# Side-chain choices in a minibinder for a NUDIX domain-containing protein

The target was a NUDIX domain-containing protein from Gammaproteobacteria.

Target sequence: MNKACPLVIRKNNEQYEFLAFEHPLAGNQIVKGTIESGESLEAACERELFEESGLVGKVVSDLGCWDAKFEGQVWGFCEIELDSTPAERWEHSCLDDNGHTFRFYWQALDSQLDENWHPLFKGAIEYVKSAITNTGTRLVNSRVL

Starting binder sequence: MSLREKFLKFGKENADNPELAWEIYKMLKRFREEDGDPSEEEEKEFDELERKLSKFFFENFYQ

Computed backbone of the complex, before any changes:
Amino acid sequence: MNKACPLVIRKNNEQYEFLAFEHPLAGNQIVKGTIESGESLEAACERELFEESGLVGKVVSDLGCWDAKFEGQVWGFCEIELDSTPAERWEHSCLDDNGHTFRFYWQALDSQLDENWHPLFKGAIEYVKSAITNTGTRLVNSRVL
Amino acid sequence: MSLREKFLKFGKENADNPELAWEIYKMLKRFREEDGDPSEEEEKEFDELERKLSKFFFENFYQ
């Protein structure tokens, strides 16, 4: 497992949404970053969330990992609980990416992802949907989704 | 040279251009959806270009 994916999920008007962003040159994404040497998945998720979005939060659930079948990437997912409620939309300049501005928004979890999503991110979201369903089977009464 | 051949040439020459790569990728997907039955050589060239573009995004933008 070499990539950390912090997932922020909310319920809005009876629909679940996840935090996404638009990159000006590469389309829509979720927050993702490389796990550093000696770093736990949970620490990498919290760090990458802050670096890419400016949000502060804590891991509340491990959602497992997904073999992306691309360049040896295995993505680990954690559900995040935020310290405060963010805006409906905002921009964040990524300090380590030439100052590119990421435009954050909420994507419906059950929506059909369009052509502004790279297919690997579409696969990642299908994994997340499955993992939430399977984890819910084992821990239904302890999760709020 | 056919439209498909012109696109593949342009795409290969510009697959590492950060200002163009994402638009090239979206056009590639449209070609593959709308283009009839490409030859084995053409299919291979589309696969190679798609892989090159994906590698570019993951090395430069999807970190």
């Amino acid at each position: 497992m070499n990539k950390a994916c912090p997932l922020v999920i909310r319920k809005n008007n009876e629909q679940y949404e996840f935090l996404a962003f638009e990159h000006p040159l590469a389309g829509n994404q979720i927050v993702k970053g490389t796990i550093e040497s000696g770093e736990s998945l949970e620490a990498a998720c919290e760090r990458e969330l802050f670096e890419e979005s400016g949000l502060v939060g804590k891991v509340v659930s491990d959602l497992g990992c997904w073999d992306a079948k691309f360049e040896g990437q295995v993505w680990g997912f954690c559900e995040i609980e935020l310290d405060s409620t963010p805006a409906e939309r905002w921009e964040h300049s990524c300090l380590d990416d030439n100052g590119h501005t990421f435009r954050f928004y909420w994507q419906a979890l059950d929506s059909q992802l369009d052509e502004n999503w790279h297919p690997l991110f579409k696969g990642a979201i299908e994994y997340v949907k499955s993992a939430i369903t399977n984890t819910g089977t084992r821990l239904v009464n302890s999760r709020v989704l | 040279m056919s439209l498909r051949e012109k696109f593949l040439k342009f795409g290969k020459e510009n697959a590492d251009n950060p200002e163009l790569a994402w638009e090239i990728y979206k056009m590639l997907k449209r070609f593959r959806e709308e283009d009839g039955d490409p030859s084995e050589e053409e299919e291979k060239e589309f696969d190679e270009l798609e892989r090159k573009l994906s590698k570019f995004f993951f090395e430069n933008f999807y970190q």

All structures and binding outcomes here were predicted by computation, not measured.

## Helix 3 and the C-terminal tail

Relative to the starting design, which served as the initial template, F61N seemed to leave predicted complex formation unaffected. In binder helix 3, Phe61 had packed against the target's His23, Leu25 and Ala26. The smaller, polar Asn61 let go of Leu25, and the backbone of binder Tyr62 lost a hydrogen bond to target Lys32. Neither contact appeared essential, and the template was kept.

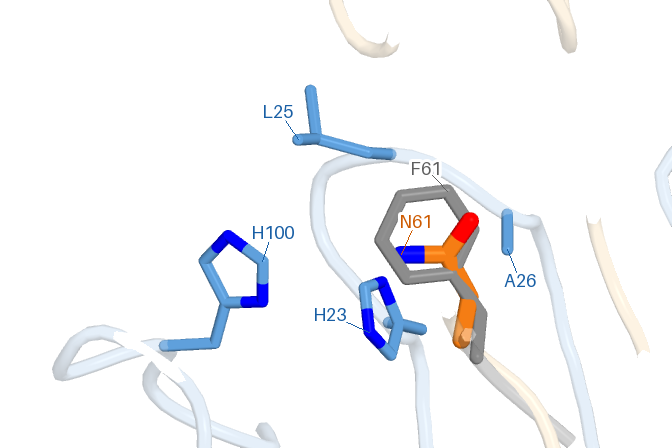
F61N near target His23, Leu25, Ala26 and His100, with the old side chain gray, the new one orange and target residues blue. Throughout, dashed lines are the polar contacts of just the one model drawn; the discussion ignores those that don't recur across predictions.

In simulations, the F61D/Y62E variant was predicted to bind far less favorably than the template. Tyr62, in the binder's tail, had packed against target Ala26, Gln29, His118 and Phe121 and hydrogen-bonded to the Ala26 backbone; Glu62 merely grazed target Asp96. The binder shifted, and Asp61 formed salt bridges with target Lys3 and Lys32. These apparently could not replace the aromatic packing, although neither substitution could be blamed individually.

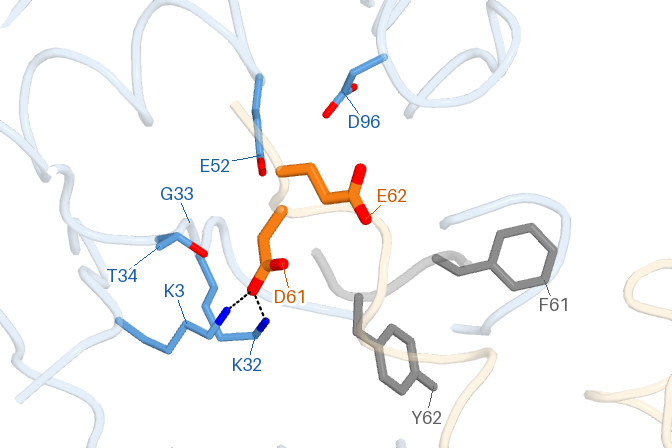
F61D and Y62E, with the old binder laid onto the new pose, near target Lys3, Lys32, Gly33, Thr34 and Asp96.

The F61L/Q63M variant was predicted to engage the target about as strongly as the template did. Leu61, like asparagine, reached only target His23 and Ala26. At the binder's terminus, Gln63 had made only glancing contacts, whereas Met63 packed against target Glu52 and Cys94 and hydrogen-bonded through its backbone to Lys3. The exchange brought no net gain and was not kept.

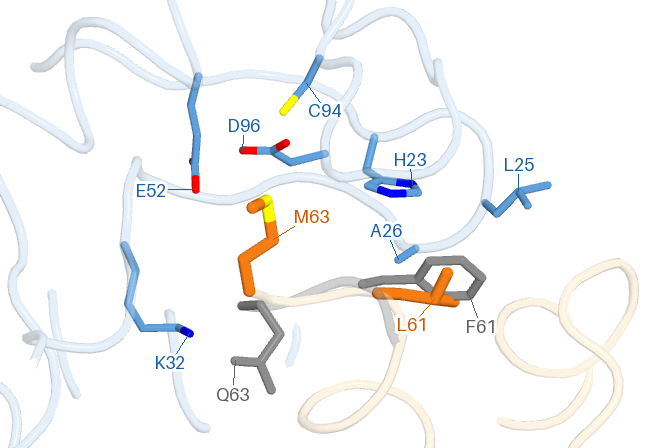
F61L and Q63M near target His23, Leu25, Ala26, Glu52 and Cys94.

## The faces of helices 2 and 3

Relative to the template, F58T seemed to disfavor complex formation in the model. From binder helix 3, Phe58 had reached target Lys32, Phe70, Trp75 and Leu120, but Thr58 touched only Phe70. A short side chain probably left this largely hydrophobic pocket underfilled, a loss that a new salt bridge from binder Lys55 to target Glu71 did not offset.

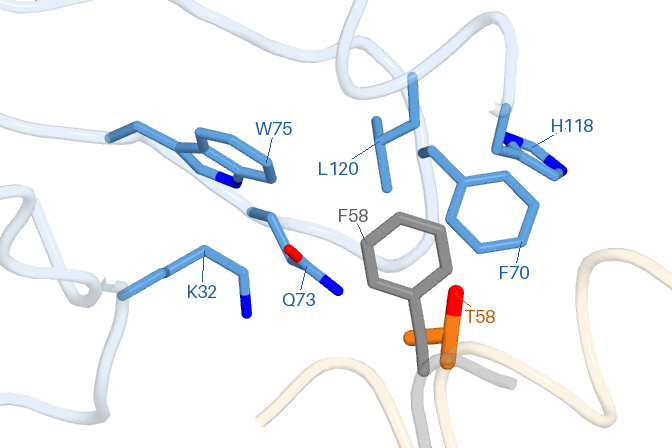
F58T near target Lys32, Phe70, Trp75 and Leu120.

In simulations, the W22D/F58Q variant was predicted to bind far less favorably than the template, and no reliable pose emerged. Trp22, in binder helix 2, had lain against target Leu25, Ala26, Gly27, Asn116 and His118, with a hydrogen bond to Asn116. Replacing both it and Phe58 with smaller polar residues presumably removed much of the buried nonpolar surface, though the share due to Trp22 remained unknown.

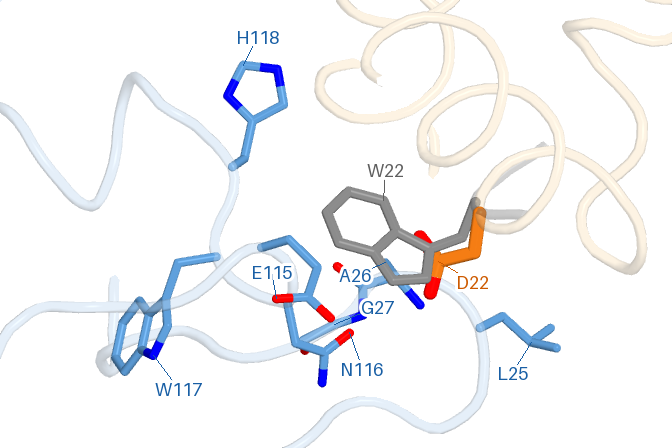
W22D, with the variant laid onto the earlier design's pose, near target Leu25, Ala26, Gly27, Asn116 and His118.

The F61H variant was predicted to engage the target less strongly than the template did. His61 preserved the packing against target His23, Leu25 and Ala26 and even added a hydrogen bond to Asp97. The contacts did not explain the decline, and polarity alone was a poor explanation because asparagine had been tolerated.

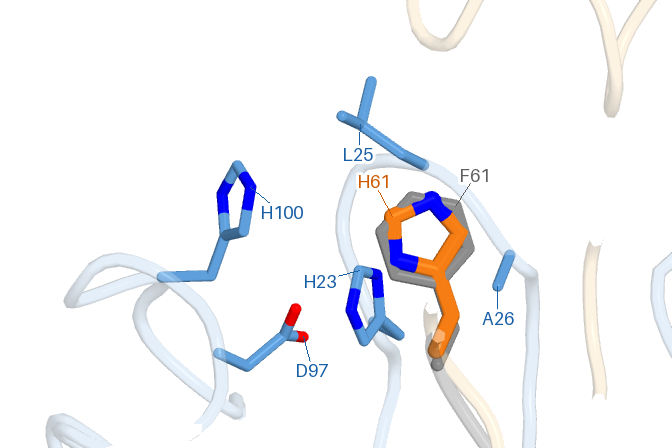
F61H near target His23, Leu25, Ala26 and Asp97.

Together, K26N and F61M seemed to disfavor predicted complex formation relative to the template. In binder helix 2, Lys26 had brushed target Glu115 and Asn116, while Asn26 brushed only Glu115. Met61 kept the partners of Phe61 and added a backbone hydrogen bond to target Gln29, and the Lys55 salt bridge reappeared. Removing a positive charge near Glu115 may have hurt, but the two effects could not be separated.

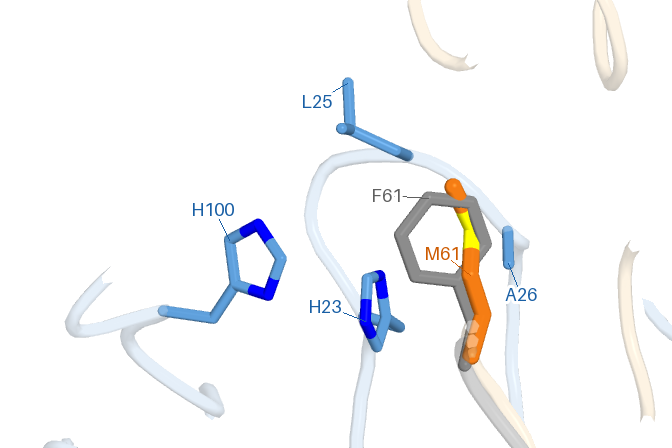
F61M near target His23, Leu25, Ala26 and His100.

In simulations, the S54T variant was predicted to bind more favorably than the template. Ser54, in binder helix 3, had packed against target Phe70 and hydrogen-bonded to His118. Threonine kept both interactions and also packed against His118, so its extra methyl group plausibly improved the fit without sacrificing the hydroxyl. Elsewhere, binder Lys26 replaced Trp22 in hydrogen-bonding to target Asn116, binder Phe58 reached target Gln73, and Lys55 paired with target Glu71. This variant became the template.

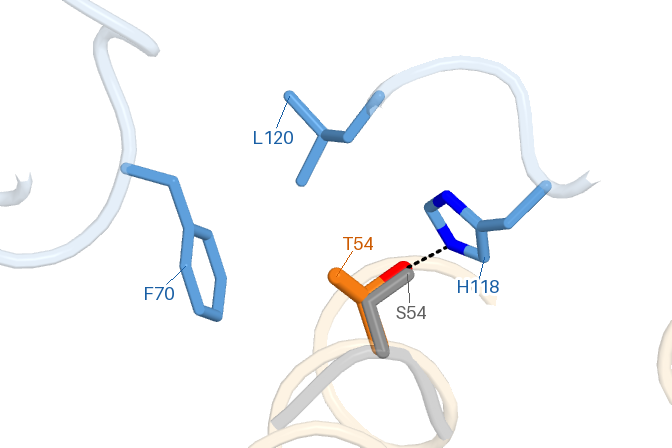
S54T near target Phe70, His118 and Leu120.

## Around the target's Ala26, Phe70 and His118

The E19Q/F57Y variant was predicted to engage the target less strongly than the new template did. Gln19, in a binder loop, packed against target Leu25, which Glu19 had only skimmed. In helix 3, Phe57 had rested on target His118; Tyr57 also reached Ala26 and Phe121 and hydrogen-bonded to Gln29 and the Ala26 backbone. Meanwhile, binder Tyr62 lost its hold on Ala26. The two tyrosines may have competed for one site, although a contribution from E19Q could not be excluded.

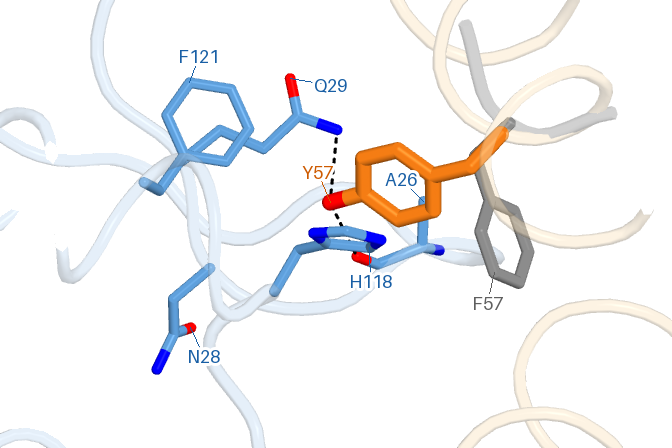
F57Y near target Ala26, Gln29, His118 and Phe121.

Relative to the template, F58W with F61Y seemed to leave predicted complex formation unaffected. Trp58 retained target Phe70, Gln73, Trp75 and Leu120 and extended to Lys3, while Tyr61 packed much as phenylalanine had. Binder Lys55 lost its salt bridge. The larger rings were apparently accommodated without net benefit, so both phenylalanines stayed.

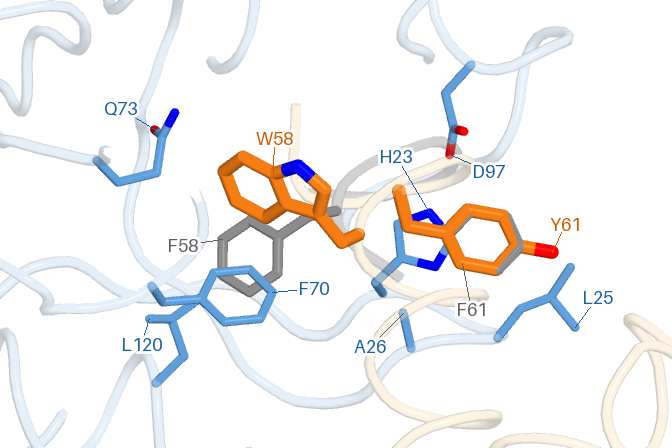
F58W and F61Y near target His23, Leu25, Ala26, Phe70, Gln73 and Leu120.

In simulations, the Y25F/K29R variant was predicted to bind more favorably than the template. Both positions lay in binder helix 2. Phe25 packed against target His118 and Pro119 as Tyr25 had, suggesting that the hydroxyl was dispensable. Arg29 settled against Pro119, which Lys29 had scarcely reached. Binder Lys26 also gained packing with target Glu115, while the Tyr62 backbone lost its bond to target Lys32. Better coverage of the proline by the broad guanidinium group was a plausible cause, but neither substitution was tested alone. Both entered the template.

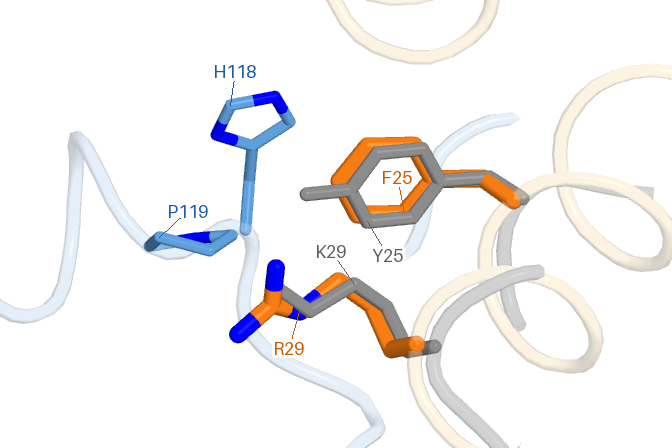
Y25F and K29R near target His118 and Pro119.

## The C-terminal end and outlying positions

The Q63N variant was predicted to engage the target about as strongly as this template did. The backbone of binder Gln63 had by then formed hydrogen bonds with target Lys3, Lys32 and Thr34. Asn63 kept only the Lys32 bond but added one to Glu52. This looked like an even trade of polar contacts, and Gln63 was retained.

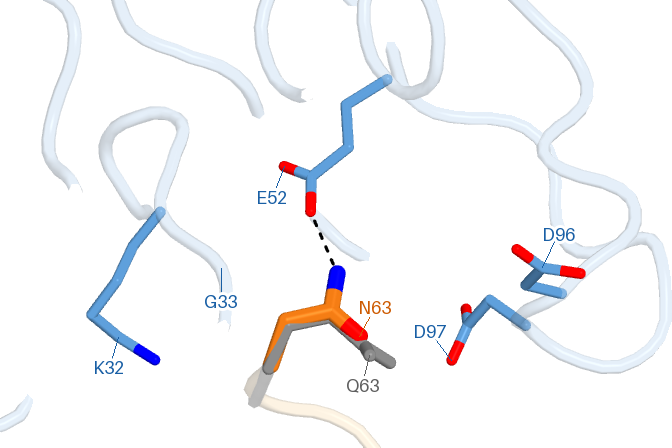
Q63N near target Lys32, Gly33, Glu52 and Asp96.

Relative to the template, F61V seemed to disfavor complex formation in the model. Phe61 in this template touched target His100 as well as His23, Leu25 and Ala26, whereas Val61 reached only His23 and Ala26. Asparagine and leucine had been tolerated earlier with those same partners, so lost packing was an incomplete explanation. Valine's branching close to the backbone may also have suited this helix end poorly.

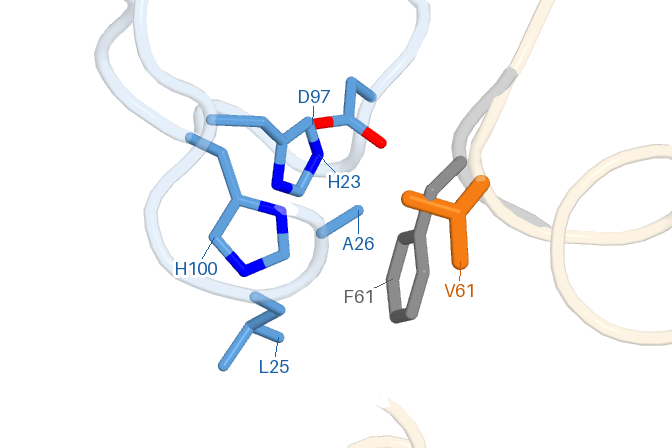
F61V near target His23, Leu25, Ala26 and His100.

In simulations, the Y62L variant was predicted to bind less favorably than the template. Leu62 still packed against target Gln29 and Phe121, but it lost Ala26, His118 and the hydrogen bond to the Ala26 backbone. Hydrophobicity alone evidently did not suffice; the site probably rewarded tyrosine's long, flat ring, its hydroxyl, or both.

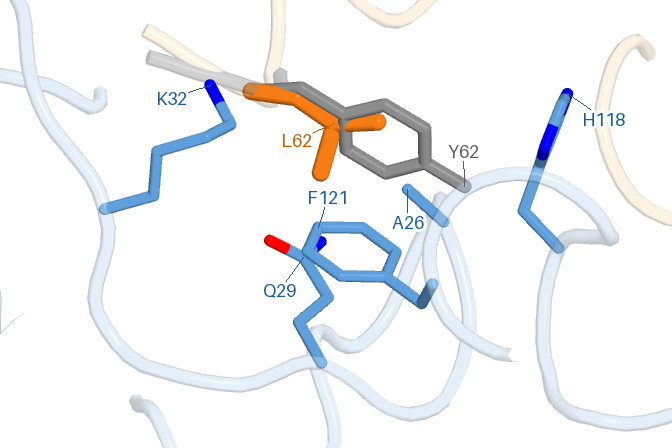
Y62L near target Ala26, Gln29, His118 and Phe121.

The E5Q/Q63N variant was predicted to engage the target about as strongly as the template did. Position 5, in binder helix 1, made no lasting target contact as either residue, and Asn63 again bonded to target Lys32 and Glu52. Since Q63N alone had been neutral, removing this charge appeared to matter little. Neither substitution was kept.

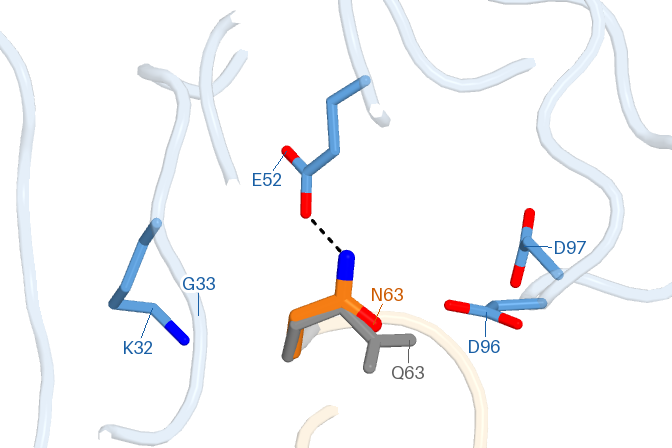
Q63N, from the E5Q/Q63N variant, near target Lys32, Gly33, Glu52 and Asp96.

Relative to the template, N60K seemed to leave predicted complex formation unaffected. Both side chains at this position in binder helix 3 only grazed target Asp97, and the lysine formed no salt bridge with it. Binder Lys55 gained some packing against target Glu71, but the template remained unchanged.

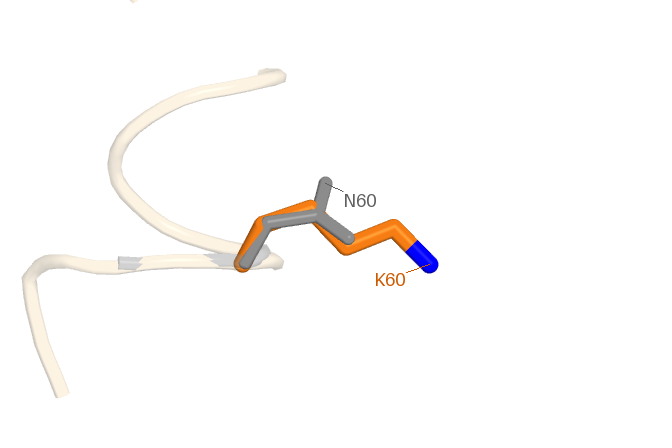
N60K, with no target residue close enough to be drawn.

In simulations, the E59D variant was predicted to bind about as favorably as the template. Glu59, in binder helix 3, had no persistent target contact, while Asp59 lay near the like-charged target Glu71. Any repulsion was apparently too weak to matter, and the substitution was not adopted.

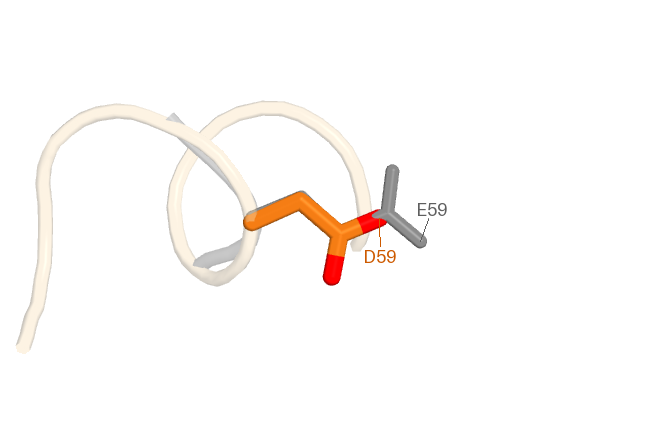
E59D, with no target residue close enough to be drawn.

## What the target wants from a binder

The best design carried Y25F, K29R and S54T. It was predicted to bind far more favorably than the starting design, with a confidently modelled interface.

Final binder sequence: MSLREKFLKFGKENADNPELAWEIFKMLRRFREEDGDPSEEEEKEFDELERKLTKFFFENFYQ

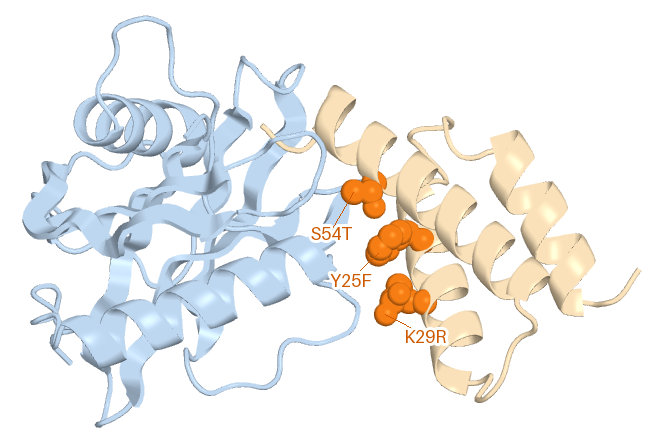
The whole final complex, with the target pale blue, the binder pale orange and side chains that differ from the start as orange spheres.

The predictions favored an aromatic core. Binder position 58 called for a large ring against target Phe70, Trp75 and Leu120, and position 62 for a tyrosine spanning target Ala26, Gln29, His118 and Phe121. Binder Trp22 covered target Leu25 to Gly27 along with Asn116 and His118, although it was never changed alone. Phenylalanine remained a sound choice at 61, where the preferences followed no simple rule of size or polarity.

Around this core, the predictions favored close packing on target His118 and Pro119: threonine at binder position 54, and phenylalanine at 25 together with arginine at 29. At the rim, binder Lys26 and Arg30 met target Glu115, and Lys55 met Glu71, though their individual value was not established. Binder positions 5, 59, 60 and 63 tolerated the changes tried without gain.

The predictions argued against shrinking the aromatics at 58 or 62, against histidine or valine at 61, and against replacing pairs of core aromatics with acidic or small polar residues. More tentatively, they discouraged a tyrosine at 57 that could compete with Tyr62. Added hydrogen bonds or salt bridges did not by themselves signal better predicted binding; the substitutions that helped were conservative ones that preserved the existing packing and extended it.